Biochemist: How does a nanobody grip a site where greasy methionines and leucines lie among charged side chains and exposed backbone? The target is a nuclear transport factor 2 family protein from Gammaproteobacteria.

Target sequence: MSDEAKIRKIMELYTIGTYEGDANKLHQSFHPKAVMNGYLMGELMIATPDPFIEEMCKAPIKNATTDYKGEITYIDIAGKVATVILKEIGFPGGLSFTNYFHLIDDGSGWKIISKAFNSTP

Starting nanobody: QVQLQESGGGLVQPGGSLTLSCAASGYTSGILDMGWFRQAPGKENEGVAAINVKYGSTTYADSVKGRFTISRDNAKDTVYLRMNSLKPEDTAIYYCASLTILPNGRGFKRYWGQGTQVTVSS

Co-folded model of the target and the binder:
């Protein structure tokens, strides 16, 4: 399996885990030391994935809407690091996100090491 | 922590109107949006309407567009759901909810009220 195919599988764990509120899939997609930073409705977040995973599990998107969709619009691989841009739509309240992911293969497989995001609105 | 208190539910005839209110207290400075979800017997929870605190933009479920209006009193951290032309299908427990950023931006949470019953019955 190519590195691109492996990275796309990681992004699938992330999107499916987010929609279903599946903590196992979400934890598998993120590196244990990952950061998650961005703007949620104009408010700055400087965080880690754990609060996000906890909330997705407590209030899964699937229980509020079926409109959730994620699309990779950019992927670039340089050795054992990569960048992915993922556009998400269809969150409750009509939220959309642009996500800038960095991934790394630290010898244990590809994992998300950083997510920088911005919501619309 | 955010605390949400709903009021205004009740029994109404088809075609009638009700206005729900939801007052937020506690950590209200972190509230990003407020809105309403509903759960009818035997059905999943569904989003009804939401209002963005900063920009005032609103969203509605297709099933309530043109009949329901969400508004917010900025001075009181209170949102209202004016429900007109009520139908039996609108019968549900209505929950106020807020999407709230946690202190120092370390995460976010959705907070829920206890719910208020709306029954539309002839």
């Amino acid at each position: 399996m190519s590195d691109e195919a492996k990275i796309r599988k990681i992004m699938e764990l992330y999107t499916i885990g987010t929609y279903e509120g599946d903590a196992n899939k979400l934890h598998q997609s993120f590196h244990p030391k990952a950061v998650m930073n961005g703007y949620l409705m104009g408010e700055l977040m400087i965080a880690t994935p754990d609060p996000f995973i906890e909330e997705m599990c407590k209030a899964p998107i699937k229980n509020a809407t079926t409109d959730y969709k994620g699309e990779i619009t950019y992927i670039d691989i340089a050795g054992k690091v990569a960048t992915v841009i993922l556009k998400e739509i269809g969150f409750p309240g009509g939220l959309s996100f642009t996500n800038y992911f960095h991934l790394i293969d630290d010898g244990s497989g590809w994992k998300i090491i950083s997510k920088a995001f911005n919501s619309t609105p | 922590q955010v605390q949400l208190q709903e009021s205004g539910g009740g029994l109404v005839q088809p075609g009638g109107s009700l206005t729900l209110s939801c007052a937020a207290s506690g950590y209200t400075s972190g509230i990003l949006d407020m809105g309403w979800f509903r759960q009818a017997p035997g059905k999943e929870n569904e989003g009804v309407a939401a209002i963005n605190v900063k920009y005032g933009s609103t969203t509605y479920a297709d099933s309530v567009k043109g009949r329901f209006t969400i508004s917010r009193d900025n001075a009181k951290d209170t949102v209202y759901l004016r429900m007109n032309s009520l139908k039996p299908e609108d019968t549900a427990i209505y929950y106020c909810a807020s999407l709230t950023i946690l202190p120092n931006g370390r995460g976010f949470k959705r907070y829920w009220g206890q719910g208020t019953q709306v029954t539309v019955s002839s």

Structural biologist: Every structure and binding effect here is computed rather than measured. In the starting model, the binder's CDR3 sets Phe108 against target Leu40, Met45, Phe52, Glu55 and Met56. CDR1 lies around target Met41, and CDR2 meets target Gly93.

Biochemist: Is the Leu99Phe variant a weaker or stronger partner for the target?

Structural biologist: Weaker, by prediction. Leu99 in CDR3 only grazes target Leu40, Met41 and Leu95, and with phenylalanine the binder has no reliable placement. The rigid ring may not fit that space.

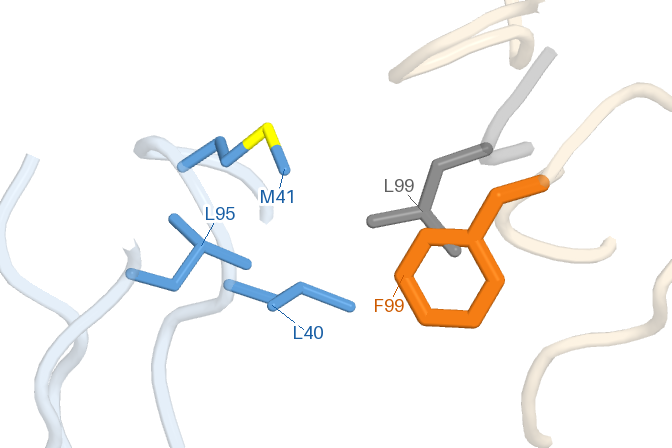
Leu99Phe beside target Leu40, Met41 and Leu95, with the old side chain gray, the new one orange and target residues blue. Here and below, any dashes link polar atoms that lie close in one sampled model; the text follows the consensus of the predictions, so the two can differ.

Biochemist: If we introduce Leu32Trp, should we expect the binder to improve?

Structural biologist: No, expect a steep decline. Leu32 in CDR1 rests against target Leu40, Met41 and Glu43, whereas tryptophan yields no convincing complex. Both are hydrophobic, so size or shape is the likely problem.

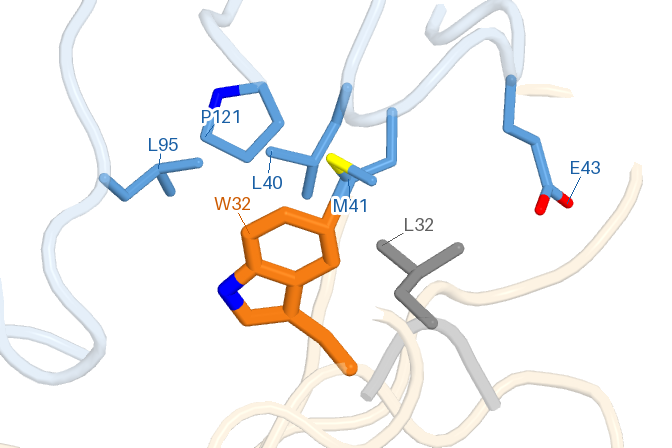
Leu32Trp with target Leu40, Met41, Glu43, Leu95 and Pro121.

Biochemist: Does Arg106Ser + Phe108Trp bind more tightly or more loosely than the current lead?

Structural biologist: Far more loosely, the prediction says. In CDR3, Arg106 skims target Ile46, Ala47 and Pro51, while Phe108 occupies the largely nonpolar patch around target Met45 and Phe52. The variant's position is uncertain. An oversized indole could be responsible, but the replacements come together.

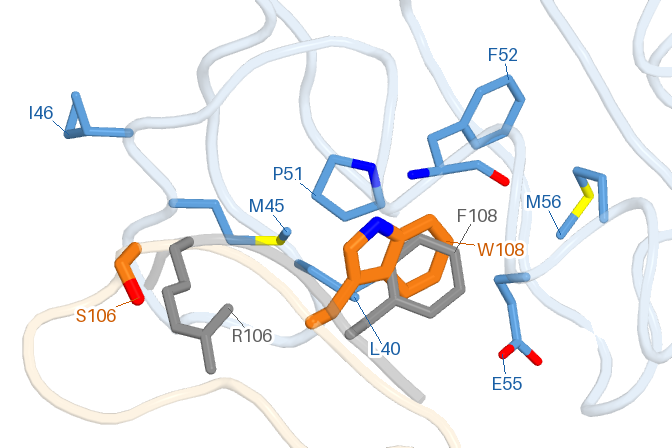
Arg106Ser + Phe108Trp with target Met45, Ile46, Pro51, Phe52 and Met56.

Biochemist: True or false: Gly105Glu + Phe108Met strengthens binding.

Structural biologist: False; predicted binding gets much weaker. Gly105 in CDR3 makes a backbone-to-backbone hydrogen bond with target Ile46, and no trustworthy arrangement emerges for the variant. Glutamate might distort that pairing, and methionine lacks the flat face Phe108 offers its patch. Either could matter.

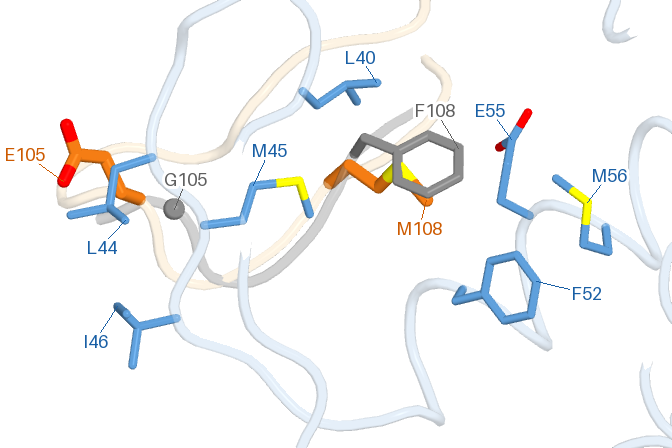
Gly105Glu + Phe108Met with target Leu44, Met45, Ile46, Phe52 and Met56.

Biochemist: Were the binder to carry Arg106His, how would it fare?

Structural biologist: Likely on par with the current lead, so it is not kept. Histidine brushes target Ile46, Ala47 and Pro51 just as arginine does, suggesting that this peripheral position needs neither arginine's reach nor its full charge.

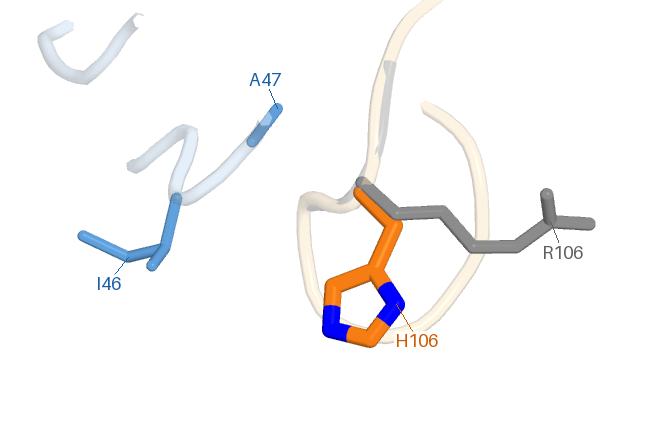
Arg106His near target Ile46 and Ala47.

Biochemist: Is Asn104Ile a weaker or stronger partner?

Structural biologist: Much weaker, as modelled. Asn104 in CDR3 has no consistent contact with the target, yet the variant cannot be placed reliably. Contacts don't explain this; a branched, nonpolar side chain may upset the loop's shape.

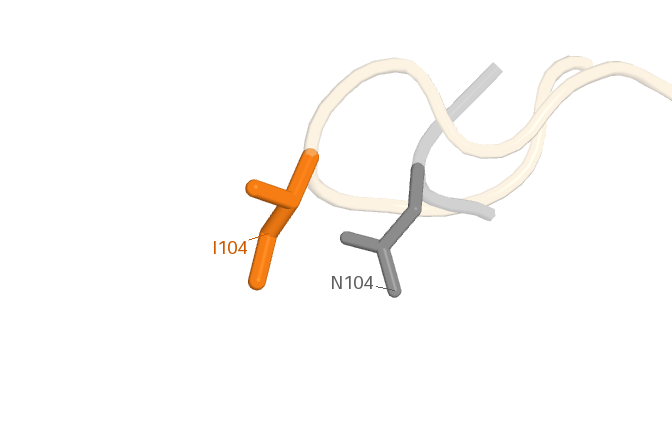
Asn104Ile, with no target residue close enough to be drawn.

Biochemist: Should we expect an improvement from Phe108Tyr?

Structural biologist: No, expect a large decline. Only a hydroxyl is added, but phenylalanine's packing around target Leu40, Met45, Phe52 and Met56 gives way to an ill-defined complex. I infer that the patch lacks either room or a hydrogen-bond partner for that oxygen.

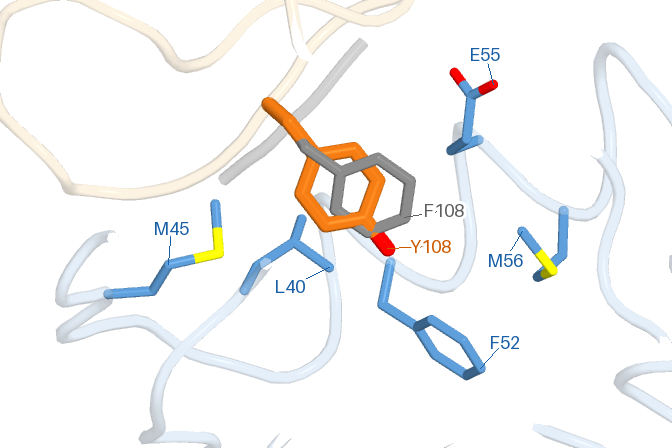
Phe108Tyr with target Leu40, Met45, Phe52, Glu55 and Met56.

Biochemist: Does Asp33Ser + Gly105Glu hold the target more tightly or more loosely?

Structural biologist: Much more loosely, by prediction. Asp33 in CDR1 leans on target Met41, and binder Gly105 pairs with target Ile46; the variant has no dependable binding geometry. Both variants containing Gly105Glu fare badly, which casts suspicion on it without isolating it.

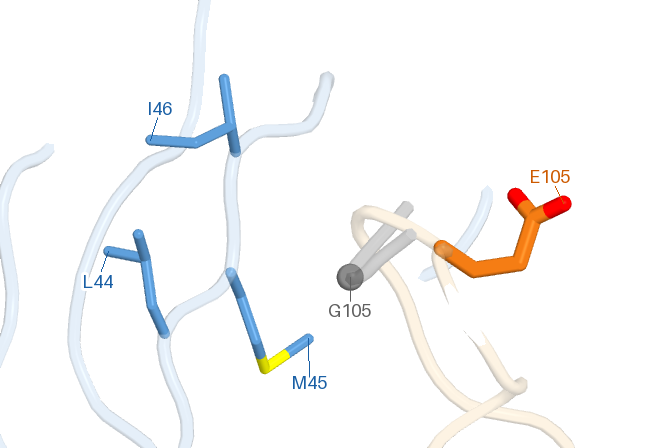
Gly105Glu beside target Leu44, Met45 and Ile46.

Biochemist: True or false: Asp33Val + Ser57Val strengthens binding.

Structural biologist: True, predicted binding improves greatly, and this variant replaces the starting design as the current lead. Where Asp33 presses on target Met41, Val33 lightly touches Met41, Gly93 and Leu95. In CDR2, Ser57 has no regular partner, while Val57 grazes target Gly93 and Gly94.

The firmer gains lie elsewhere. Framework Gly47 forms a backbone-to-backbone hydrogen bond with target Asn63, and binder Ala50 and Asn52 settle against target Pro92 and Met41, respectively. Burying a carboxylate beside nonpolar groups is costly, so removing it may let the binder seat better, though neither valine can take sole credit.

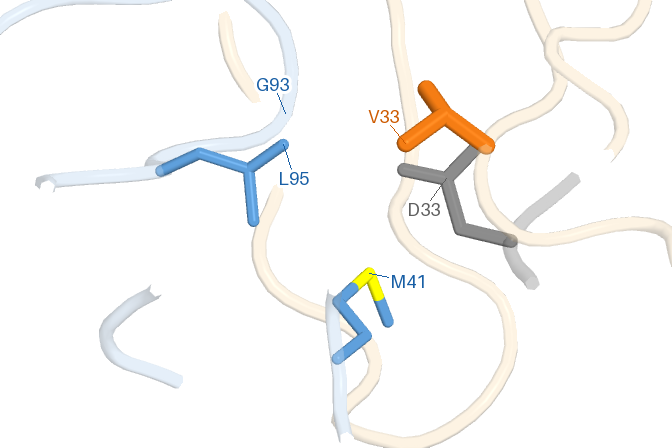
Asp33Val with target Met41, Gly93 and Leu95.

Biochemist: Were that lead to carry Arg110Phe, how would it fare?

Structural biologist: Likely better, and the replacement joins the current lead. Arg110 in CDR3 hydrogen-bonds through its backbone to target Glu55 and rests on Ala59. Phenylalanine keeps both interactions and adds packing against target Glu55 and Met56, so a ring seems to cover this helix better.

Meanwhile, binder Asn52 and Val57 close onto target Gly93, framework Phe37 trades target Ala59 for Ala64, and binder Glu44 loses a hydrogen bond to target Asn63.

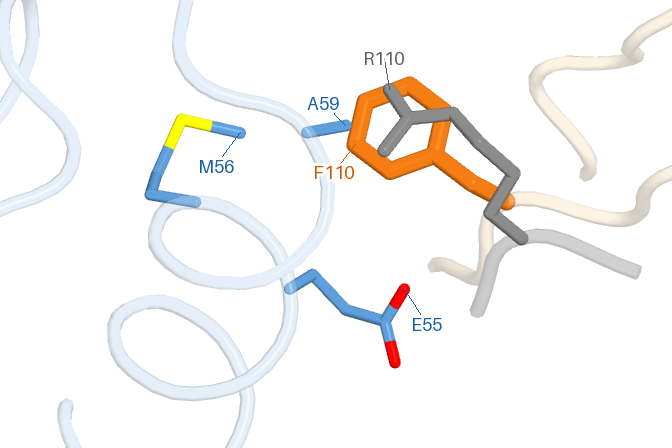
Arg110Phe with target Glu55, Met56 and Ala59.

Biochemist: Is Val33Tyr + Thr59Val a weaker or stronger partner?

Structural biologist: Far weaker, as computed. Tyr33 meets target Met41 and Leu95 more fully than valine does. In CDR2, Val59 still lies against target Gly93 but, lacking threonine's hydroxyl, loses the hydrogen bond to its backbone. Binder Ala50 also loses its packing on target Pro92, as do Asn52 and Val57 on Gly93. Either replacement could be loosening the hold on that loop.

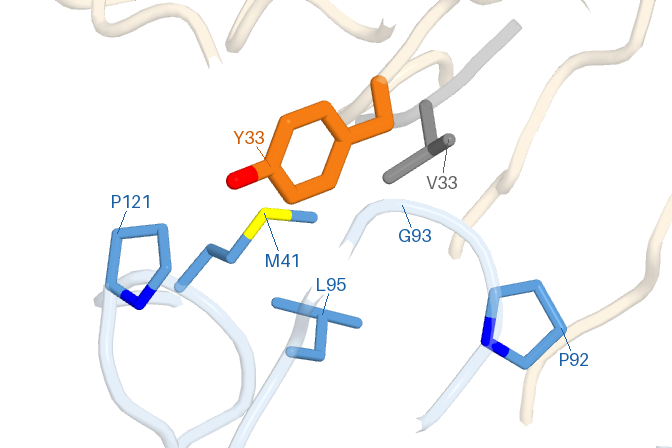
Val33Tyr with target Met41, Pro92, Gly93, Leu95 and Pro121.

Biochemist: If we introduce Asn52Val, should the binder improve?

Structural biologist: No, expect a sharp decline. Asn52 in CDR2 spans target Met41 and Gly93, whereas valine retains only Met41. Binder Val33 gains packing on Met41 too, but Ala50 and Val57 lose theirs on target Pro92 and Gly93. Extra contact with the methionine apparently cannot make up for the loop.

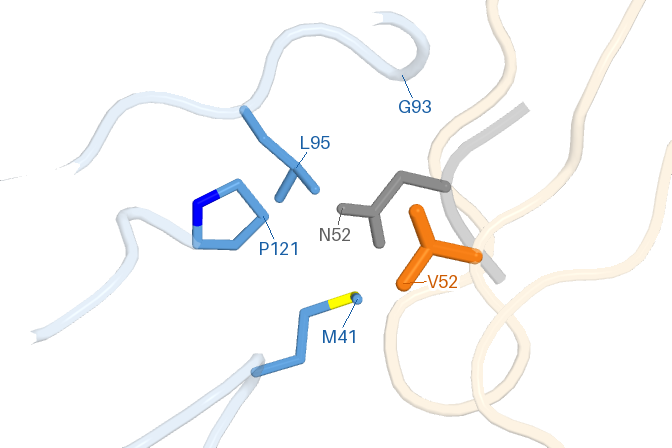
Asn52Val with target Met41, Gly93, Leu95 and Pro121.

Biochemist: Does Leu99Tyr bind more tightly or more loosely than the current lead?

Structural biologist: Far more loosely in the model. Leucine's glancing contact with target Leu95 goes, tyrosine finds no lasting partner, and binder Asn52 and Val57 slip from target Gly93. Together with Leu99Phe, this suggests that an aromatic ring here disturbs the binder's seating.

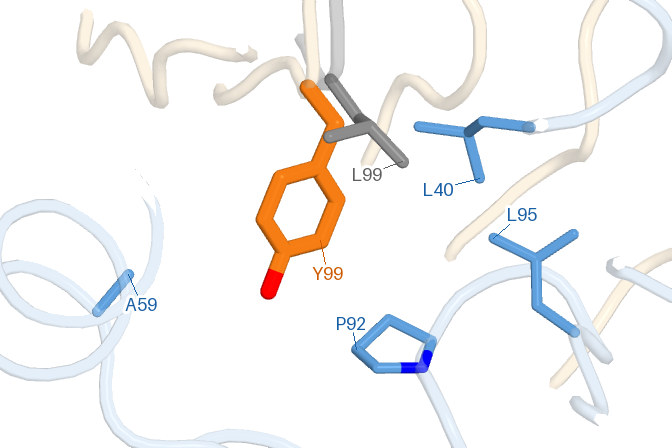
Leu99Tyr with target Leu40, Ala59, Pro92 and Leu95.

Biochemist: True or false: Val33Tyr alone strengthens binding.

Structural biologist: False; computed binding is much weaker. Tyrosine presses on target Pro92 and Gly93, which valine merely brushes, while binder Ala50, Asn52 and Val57 lose their packing there. The ring probably props its neighbours away. It does this damage even with binder Thr59 intact.

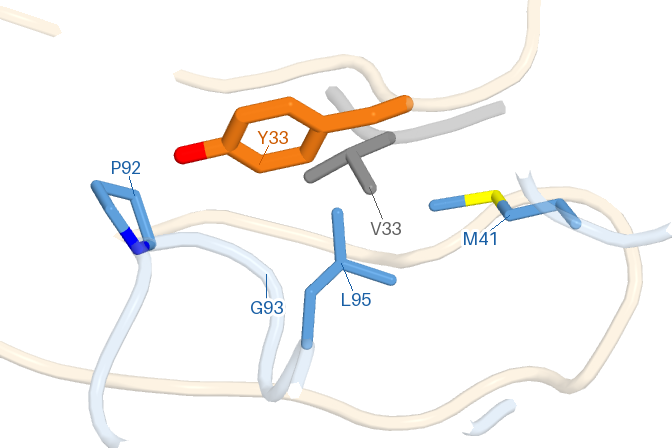
Val33Tyr with target Met41, Pro92, Gly93 and Leu95.

Biochemist: How would a binder carrying Val33Ile + Asn104Asp fare?

Structural biologist: Likely level with the current lead, which stays unchanged. Ile33 sits against target Leu95 in place of valine's light contacts, and Asp104, like asparagine, has no persistent target partner. Both conservative replacements seem tolerated, although opposing effects could cancel.

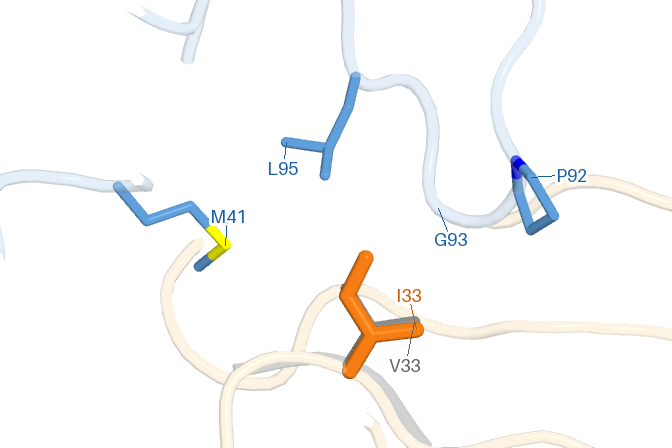
Val33Ile with target Met41, Pro92, Gly93 and Leu95.

Biochemist: Is Asn52Gly a weaker or stronger partner?

Structural biologist: Much weaker, according to the prediction. Asparagine's packing on target Met41 and Gly93 dwindles to faint contact with Met41 and Glu43, and the binder shifts. Its Leu32 moves from target Leu40 and Met41 to Glu43 and Met45, its Val33 picks up Leu40, and its Phe37 leaves Ala64. With valine also unfavorable, asparagine's shape or polarity may help keep the interface aligned.

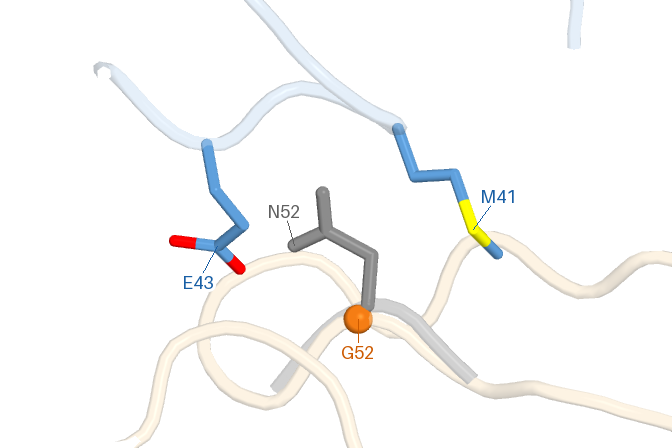
Asn52Gly near target Met41 and Glu43, with the old binder laid onto the new pose.

Biochemist: If we introduce Ala50Ser + Gly107Val, should we expect improvement?

Structural biologist: No, expect a decline. Ser50 in CDR2 keeps alanine's contact with target Pro92 and adds a hydrogen bond to the Gly93 backbone. In CDR3, Val107 rests on target Pro51, whereas glycine skims Met45. Binder Val33 gains packing on target Gly93, but Val57 and Thr59 lose theirs, along with Thr59's hydrogen bond. The new bond thus looks like an exchange, and the blame cannot be assigned to either replacement alone.

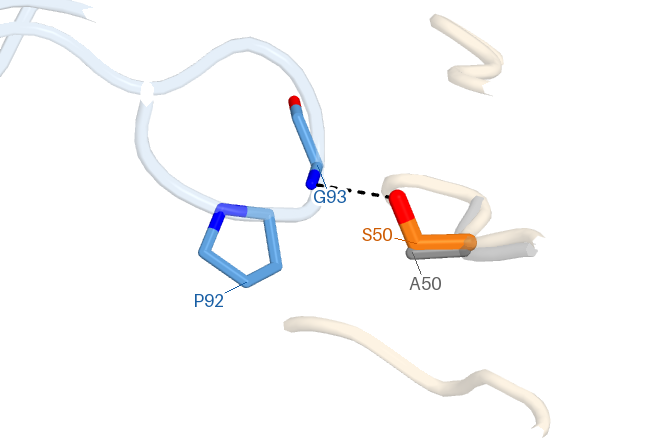
Ala50Ser beside target Pro92 and Gly93.

Biochemist: Which design comes out best overall?

Structural biologist: The one carrying Asp33Val + Ser57Val + Arg110Phe. It is predicted to bind far better than the start, with a confidently modelled interface.

Final sequence: QVQLQESGGGLVQPGGSLTLSCAASGYTSGILVMGWFRQAPGKENEGVAAINVKYGVTTYADSVKGRFTISRDNAKDTVYLRMNSLKPEDTAIYYCASLTILPNGRGFKFYWGQGTQVTVSS

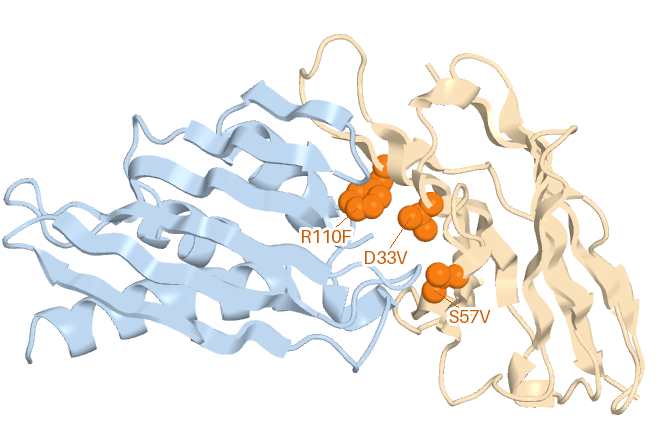
The whole final complex, with the target pale blue, the binder pale orange and side chains that differ from the start as orange spheres.

Biochemist: So what does this target want from a binder?

Structural biologist: The predictions favor phenylalanine at binder position 108, in the patch around target Met45 and Phe52, and again at 110, along the helix bearing Glu55, Met56 and Ala59. Binder Leu32 and Ile101 supply aliphatic packing around target Leu40, while Gly105 and Gly47 pair with the backbone of target Ile46 and Asn63.

They also favor a close fit to the target's Pro92 and Gly93 loop, using the binder's compact Ala50, Asn52 and Val57 and the hydroxyl of Thr59. Position 33 suits valine, and perhaps isoleucine, while the peripheral 106 accepts arginine or histidine.

The replacements to avoid are tryptophan at 32, tyrosine at 33 or 108, phenylalanine or tyrosine at 99, valine or glycine at 52, and isoleucine at 104. In these models, a new contact is a poor bargain when it costs neighbouring residues their hold on the target loop.